# Designing a minibinder for RecX

The target is the bacterial regulatory protein RecX.

Target sequence: MKRITAIRTREGQRKRADIFSNKTSALNPEAEEATGENRSVEQEQTTAQTETPDKSDNFDRCFKTATRYLSYRPRSEFELRERLCQRSFANDTIESVLVKLKEQGMVDDMALAQFWTSSRELNPRSRWLTGRELKQKGVANDIIEQAVKSIDDDASAYRAGLAKARSLPRSDYESFRRRLGEFLKRRGFSYAVINHTVKRLWQEGTSDSE

Starting binder sequence: MSLEERVQYMAKWLKLRKIVEKEEGSEDDEEDKLEYKDFKKLYLKKKRKLNGEDGDEDDDEDEEEILRRRR

Predicted structure:
Amino acid sequence: MKRITAIRTREGQRKRADIFSNKTSALNPEAEEATGENRSVEQEQTTAQTETPDKSDNFDRCFKTATRYLSYRPRSEFELRERLCQRSFANDTIESVLVKLKEQGMVDDMALAQFWTSSRELNPRSRWLTGRELKQKGVANDIIEQAVKSIDDDASAYRAGLAKARSLPRSDYESFRRRLGEFLKRRGFSYAVINHTVKRLWQEGTSDSE
Amino acid sequence: MSLEERVQYMAKWLKLRKIVEKEEGSEDDEEDKLEYKDFKKLYLKKKRKLNGEDGDEDDDEDEEEILRRRR
Repeated sequence: MKRITAIRTREGQRKRADIFSNKTSALNPEAEEATGENRSVEQEQTTAQTETPDKSDNFDRCFKTATRYLSYRPRSEFELRERLCQRSFANDTIESVLVKLKEQGMVDDMALAQFWTSSRELNPRSRWLTGRELKQKGVANDIIEQAVKSIDDDASAYRAGLAKARSLPRSDYESFRRRLGEFLKRRGFSYAVINHTVKRLWQEGTSDSE
Repeated sequence: MSLEERVQYMAKWLKLRKIVEKEEGSEDDEEDKLEYKDFKKLYLKKKRKLNGEDGDEDDDEDEEEILRRRR
């Protein structure tokens, strides 16, 4: 049932910074519409706007399209670039729009990575798997490293394993170890982390203090 | 990010959706609509948790499905 999740995590990349950026005021009708009126209405009409209408119109259409995509969910720079390419906007136009969106904080791979890294509180994934997921979203390696360095795999495996262990029979250690170990392996934890976590949860779950 | 920070991060995106939705009408892609539905569901779930409304345990399966496209 996890369809195309690992490859299709197309959640964009957003920093919360884009929200306190001028995008909010640019989206407010009173502030930034005046800016658009200030510049485009008077001078473009008097300068025979038909001369190069495609440049200005292409930027505006691409920016509007990008903002619409972002309004569904945050997206990484890569995800947004790919989506805009699929709409046949020119590369020059796309790059100009991306620069502006980054300046406004509407595209922010670090914020997205931090959001993604922290979003599964009770059933976290390993640092390695979280980083792989961010790589699939197109986040650059240095951003991934910074975002995932706070992940403590031992603590994460314990939290994820604790919830799973409640549903596992305690009839014998080998069965418990195998089943919990497979669960943690699917969440990307290393053999060493898994072994430590399984032993700890077995001892706690039997209440006989092992 | 703390839970509060994640809720605020998501809330700002939902505000953007409201603004754009008034502007665009119904030209949205079906996949995009599903992604927004999942994102909004995640926001509401975490906002309730932040407000102390029922400790709906952070079930990873639900959260994973919400963060990933469903159907």

All structures and binding effects here are predicted by computer, and none is measured in an experiment.

## E63D

Q: What does E63D do in the binder's third helix?

A: Computed binding holds steady, so the parent sequence, the best design so far, stays as it is. Glutamate rests against target R120, whereas the shorter aspartate only grazes target S119. The binder shifts, and its K46 gains a salt bridge to target E121.

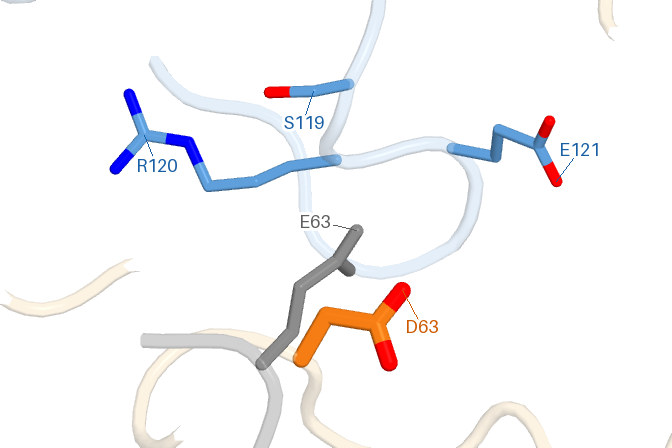
E63D near target S119, R120 and E121, with the old side chain gray, the new one orange and target residues blue. The close-ups each come from a single predicted structure, whose polar contacts are dashed; a bond that most other predictions lack is treated as absent in the text.

## M1Y

Q: How does M1Y fare at the binder's N terminus?

A: Computed binding goes down sharply. Methionine lies against target Q114 and F115, and its backbone hydrogen-bonds to target S118. With tyrosine, the binder cannot be placed reliably. A rigid ring may fit poorly where a flexible chain can adapt.

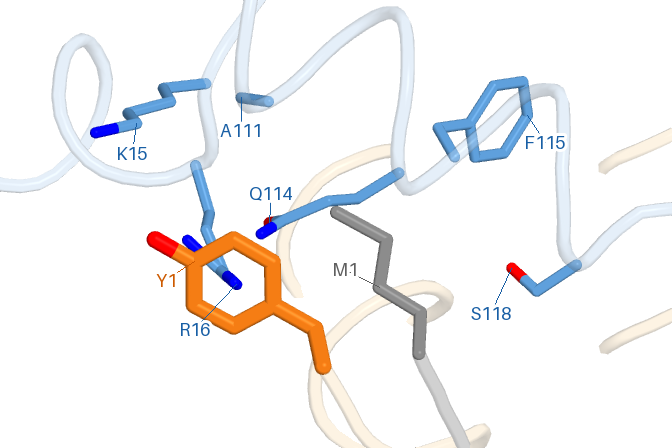
M1Y, overlaid on the parent's pose, near target Q114, F115 and S118.

## E35S+L67V

Q: What follows from E35S+L67V, in helices 2 and 3?

A: Computed binding falls a long way, and no dependable pose emerges. In the parent sequence, E35 forms salt bridges with target R73 and R75, while L67 touches target W116. Losing the charge, shortening the hydrophobic side chain or both could be responsible.

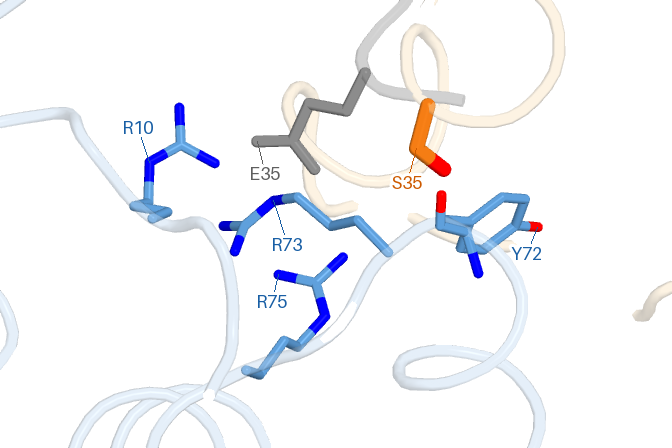
E35S, overlaid on the parent's pose, near target Y72, R73 and R75.

## W13F+R48K

Q: What happens with W13F+R48K, in helices 1 and 2?

A: Computed binding goes up, and this design becomes the parent sequence. Phenylalanine keeps tryptophan's contacts with target L70, P74 and M106 but leaves target D18. The pose adjusts, bringing binder K12 against target M106. Position 48 has no lasting contact either way. The smaller ring may suit this hydrophobic patch, though neither swap is tested alone.

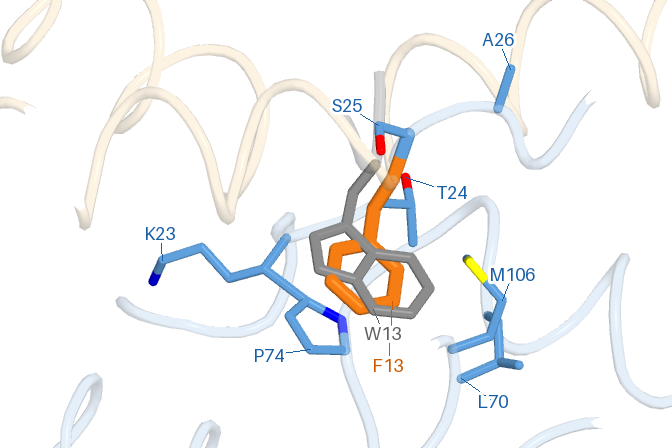
W13F beside target L70, P74 and M106.

## D54E

Q: How does D54E, in the loop after helix 2, affect the design?

A: Computed binding barely moves. The pose shifts, but the charge is conserved and neither acid holds on to the target.

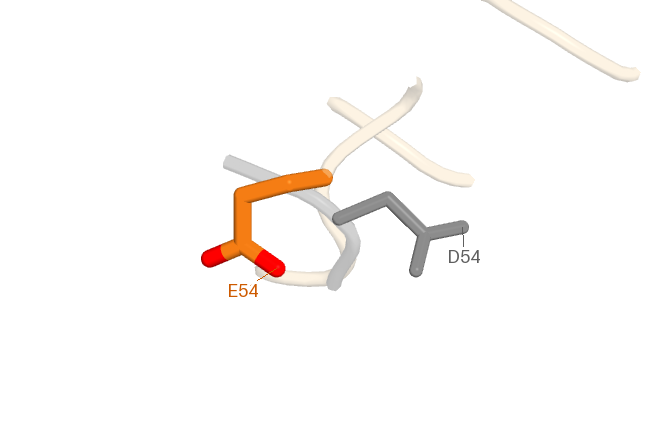
D54E, with no target residue near enough to draw.

## L42Q

Q: What is the effect of L42Q in helix 2?

A: Computed binding is about the same. Leucine only brushes target F115, and the polar glutamine finds no regular partner, so there seems little to lose here.

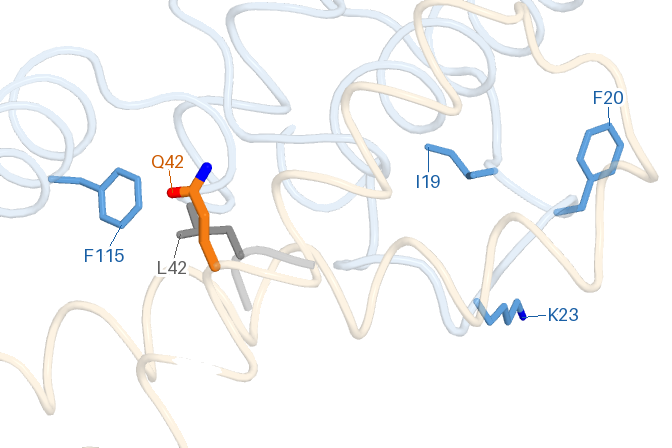
L42Q with target I19, F20, K23 and F115.

## D29T+Y36K

Q: What does D29T+Y36K do, in the loop before helix 2 and the helix itself?

A: Computed binding goes down. Threonine gives up the salt bridge to target R83, while lysine, like tyrosine, lies against target Y72. Binder R17 switches to hydrogen bonds with the target backbone, and binder E35 stops packing against target R73. Either swap could contribute.

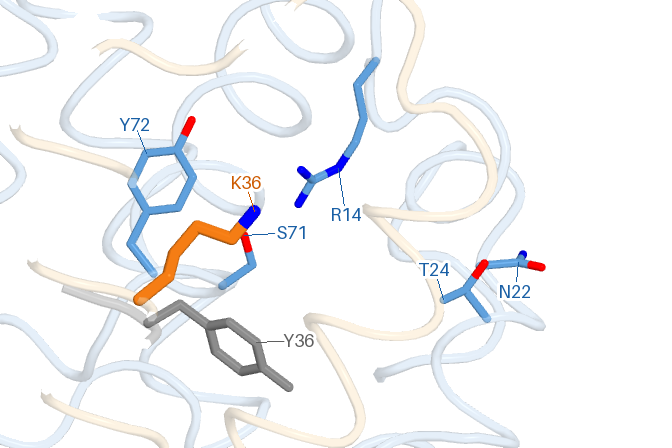
Y36K near target S71 and Y72.

## R6L+E35Q

Q: How does R6L+E35Q, in helices 1 and 2, compare with the parent sequence?

A: Computed binding stays level. Leucine keeps target F115 but loses arginine's contacts with target S118 and E121. Glutamine trades the salt bridges to target R73 and R75 for a hydrogen bond to R73. These charges may be dispensable, or the swaps may offset each other.

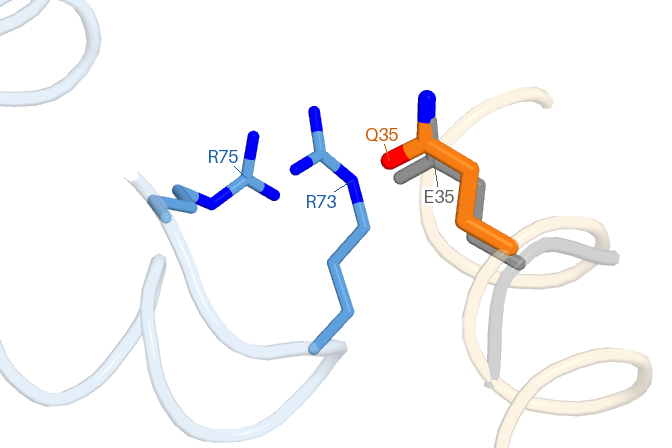
E35Q near target R73 and R75, with the parent overlaid on the new pose.

## Y9K+M10I

Q: What comes of Y9K+M10I in helix 1?

A: Computed binding drops steeply, leaving the pose uncertain. In the parent sequence, Y9 covers target P74, A111 and F115, and M10 also meets F115. A charge on this nonpolar surface is plausibly costly, but branched isoleucine might also fit badly.

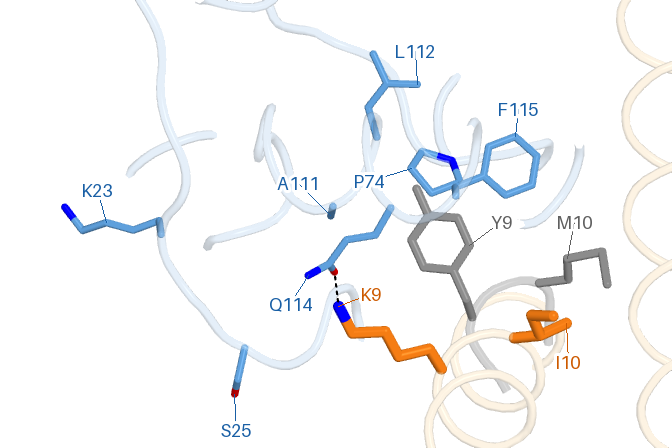
Y9K+M10I with target P74, A111 and F115.

## R6M

Q: What does R6M do in helix 1?

A: Computed binding rises, and R6M joins W13F+R48K in the parent sequence. Arginine's salt bridge to target E121 and hydrogen bond to the target S118 backbone disappear. Methionine still lies along target F115 and S118 and adds S119, suggesting that a flexible, nonpolar chain fits well here. Binder K46 also reaches target S119 and hydrogen-bonds to its backbone.

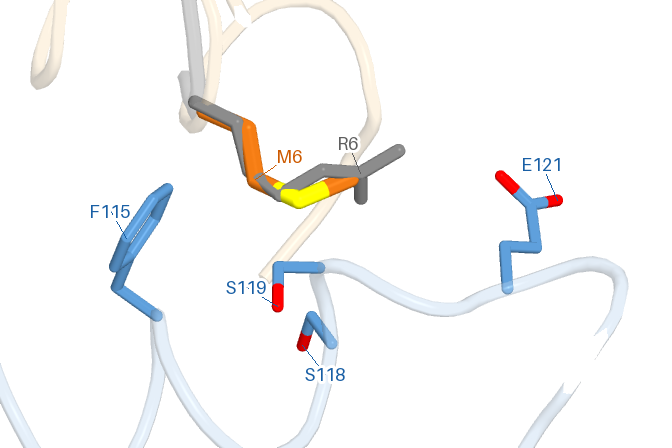
R6M beside target F115, S118, S119 and E121.

## F13V

Q: How does the design respond to F13V in helix 1?

A: Computed binding goes down by a wide margin. Valine touches target R73 and P74 but loses target L70 and M106, probably because it is too short to span the patch. As the binder moves, its M1 also loses contact with target F115 and its hydrogen bond to target S118.

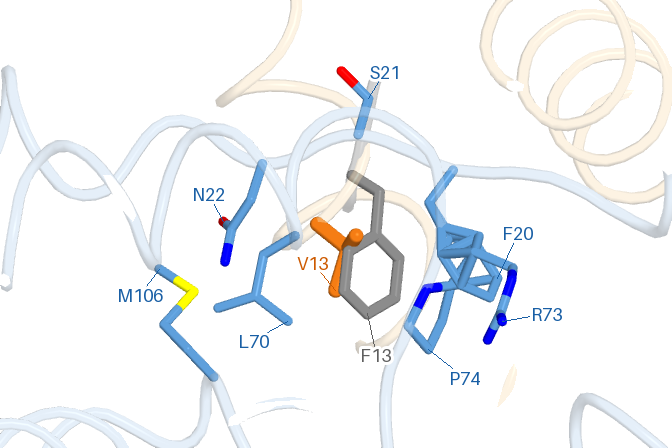
F13V with target L70, R73, P74 and M106.

## D32E+Y36K

Q: What happens when helix 2 carries D32E+Y36K?

A: Computed binding is essentially unchanged. The longer acid exchanges salt bridges with target R75 and R83 for a hydrogen bond to target Y72, which both swapped positions still touch. Binder D29 also loses its bridge to target R83. Thus neither that loss nor Y36K readily explains the decline with D29T+Y36K.

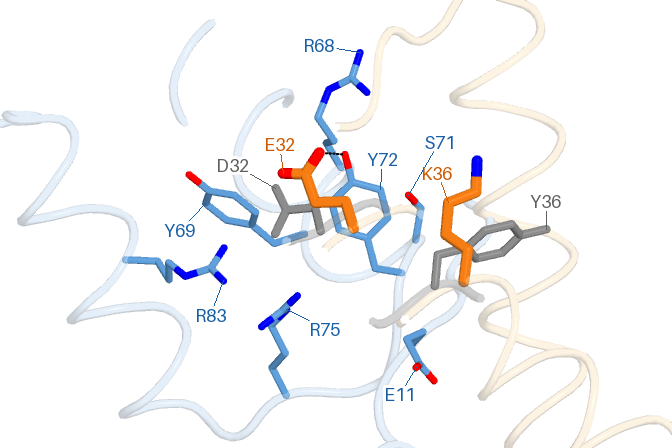
D32E+Y36K near target Y72, R75 and R83.

## K37E+D58E

Q: What does K37E+D58E do, in helix 2 and the following loop?

A: Computed binding remains much as before. Although one charge is reversed and the pose shifts, neither position engages the target consistently before or after.

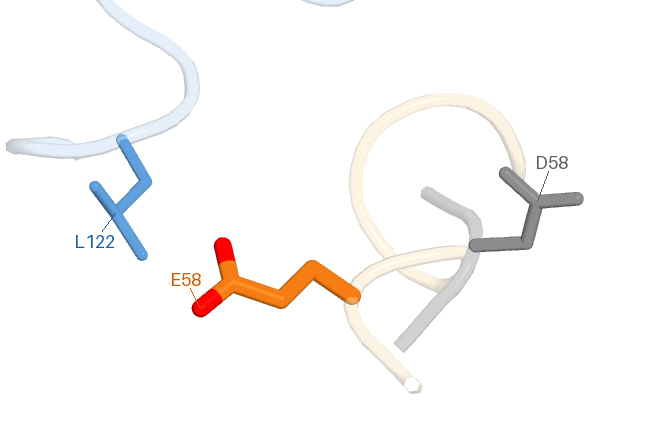
D58E near target L122, with the parent overlaid on the new pose.

## K37E

Q: How does K37E fare alone?

A: Computed binding holds steady. Position 37 still has no stable partner. Binder K46 loses its contacts with target S119, which suggests they are not the main source of the gain from R6M.

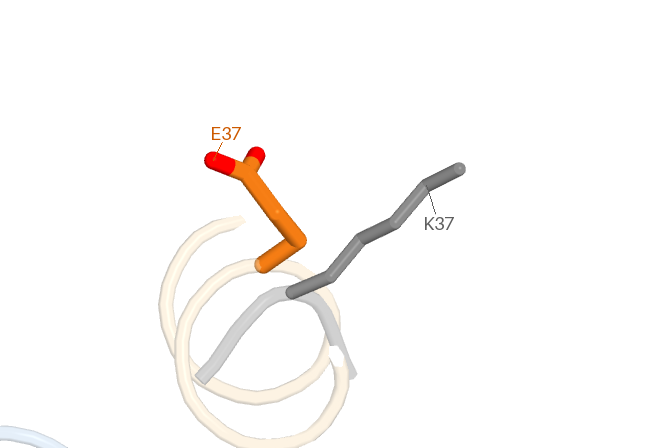
K37E, with no target residue within drawing range.

## E35R

Q: What is the effect of E35R in helix 2?

A: Computed binding goes down. An acid paired with target R73 and R75 becomes a positive charge close to R73, making repulsion a likely cause. The shifted pose also costs binder M1 and M6 some contacts around target F115 and S118.

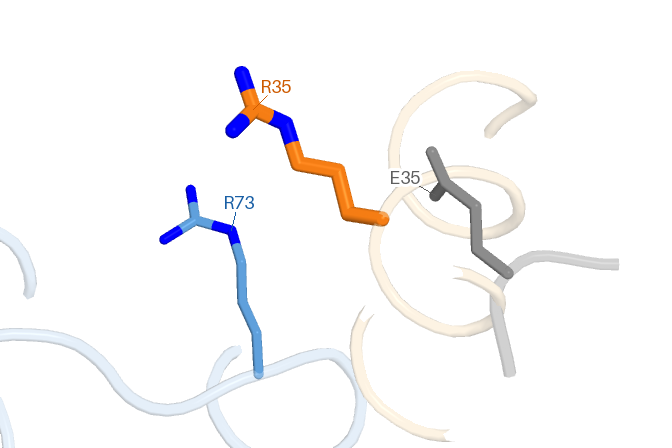
E35R beside target R73, with the parent overlaid on the new pose.

## E27K+D54E

Q: What follows from the loop swaps E27K+D54E?

A: Computed binding shows little change. Binder E27 only skims target R68 and R87, lysine makes no persistent contact, and position 54 stays unengaged. The bridge from binder D29 to target R83 again vanishes, while binder K46 moves from target S119 to a salt bridge with target E121.

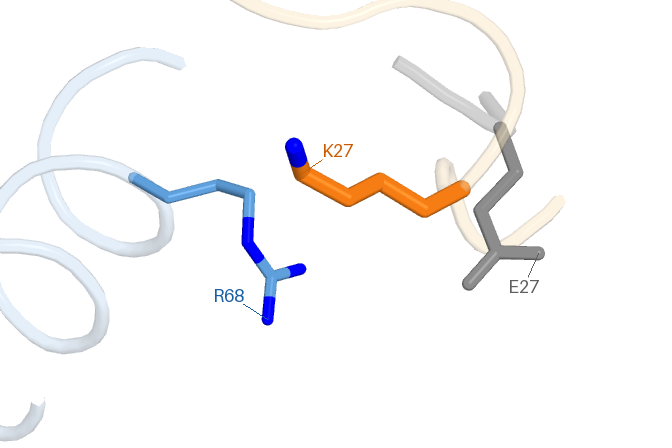
E27K near target R68, with the parent overlaid on the new pose.

## R17Q+Y36K

Q: How does R17Q+Y36K, in helices 1 and 2, turn out?

A: Computed binding declines. Arginine hydrogen-bonds to target S71 and lies against both S71 and Y72. Glutamine keeps only S71, bonding to its backbone. Binder K36 still meets target Y72. Since Y36K is tolerated alongside D32E, losing arginine's reach may matter, but R17Q is never tested alone.

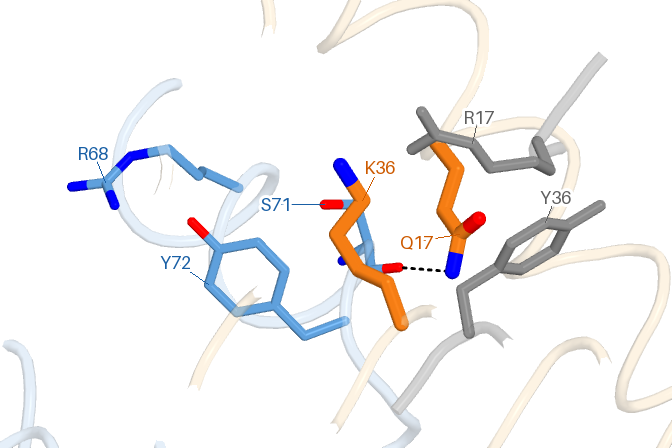
R17Q+Y36K with target R68, S71 and Y72.

## Y9V+E35F

Q: What does Y9V+E35F do, in helices 1 and 2?

A: Computed binding goes down heavily, with no trustworthy pose to inspect. The swaps remove both the ring covering target P74, A111 and F115 and the acid facing target R73 and R75. Their effects cannot be separated.

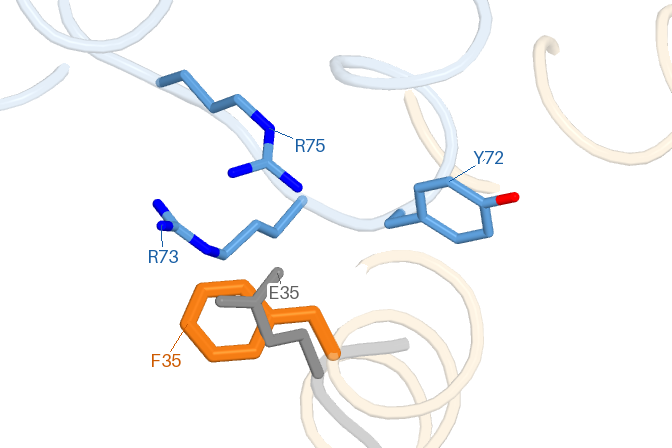
E35F, overlaid on the parent's pose, near target Y72, R73 and R75.

## R6M+W13F+R48K

The best design overall carries R6M+W13F+R48K. Its computed binding is higher than that of the starting binder, and its interface is predicted with confidence.

Final sequence: MSLEEMVQYMAKFLKLRKIVEKEEGSEDDEEDKLEYKDFKKLYLKKKKKLNGEDGDEDDDEDEEEILRRRR

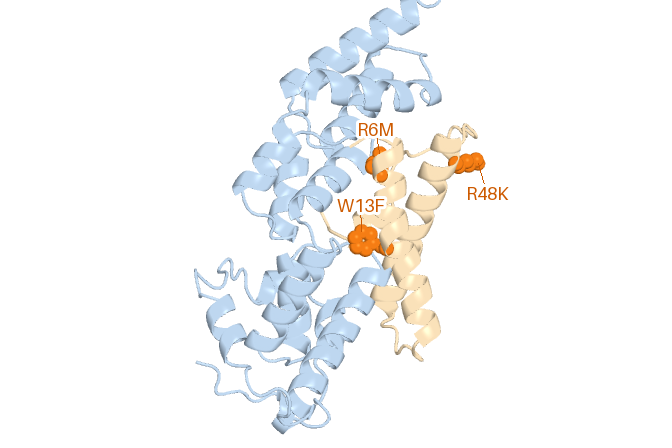
The final complex, with the target pale blue, the binder pale orange and the R6M+W13F+R48K side chains as orange spheres.

## What RecX wants from a binder

The predictions favor a largely hydrophobic face on helix 1, set against target L70, P74, M106 and F115. The clearest evidence supports an aromatic ring at binder position 13, with phenylalanine in the best design, and flexible methionines at position 6 and nearby position 1. Keeping binder Y9 and M10 also looks favorable, though they change only in paired swaps. Binder L16 and V20 extend this face but are untested.

Along the polar side, the predictions favor keeping the long binder R17 against target S71 and Y72, and an acid at position 35 facing target R73 and R75. Glutamine is tolerated at 35 alongside R6L. The salt bridges from binder D29 and D32 appear less essential, and the swaps tried at positions 27, 37, 42, 54, 58 and 63 make little difference.

The predictions argue against tyrosine at position 1, a small side chain such as valine at 13 and a positive charge at 35. Less certainly, they also discourage removing the ring at 9 or placing serine or phenylalanine at 35.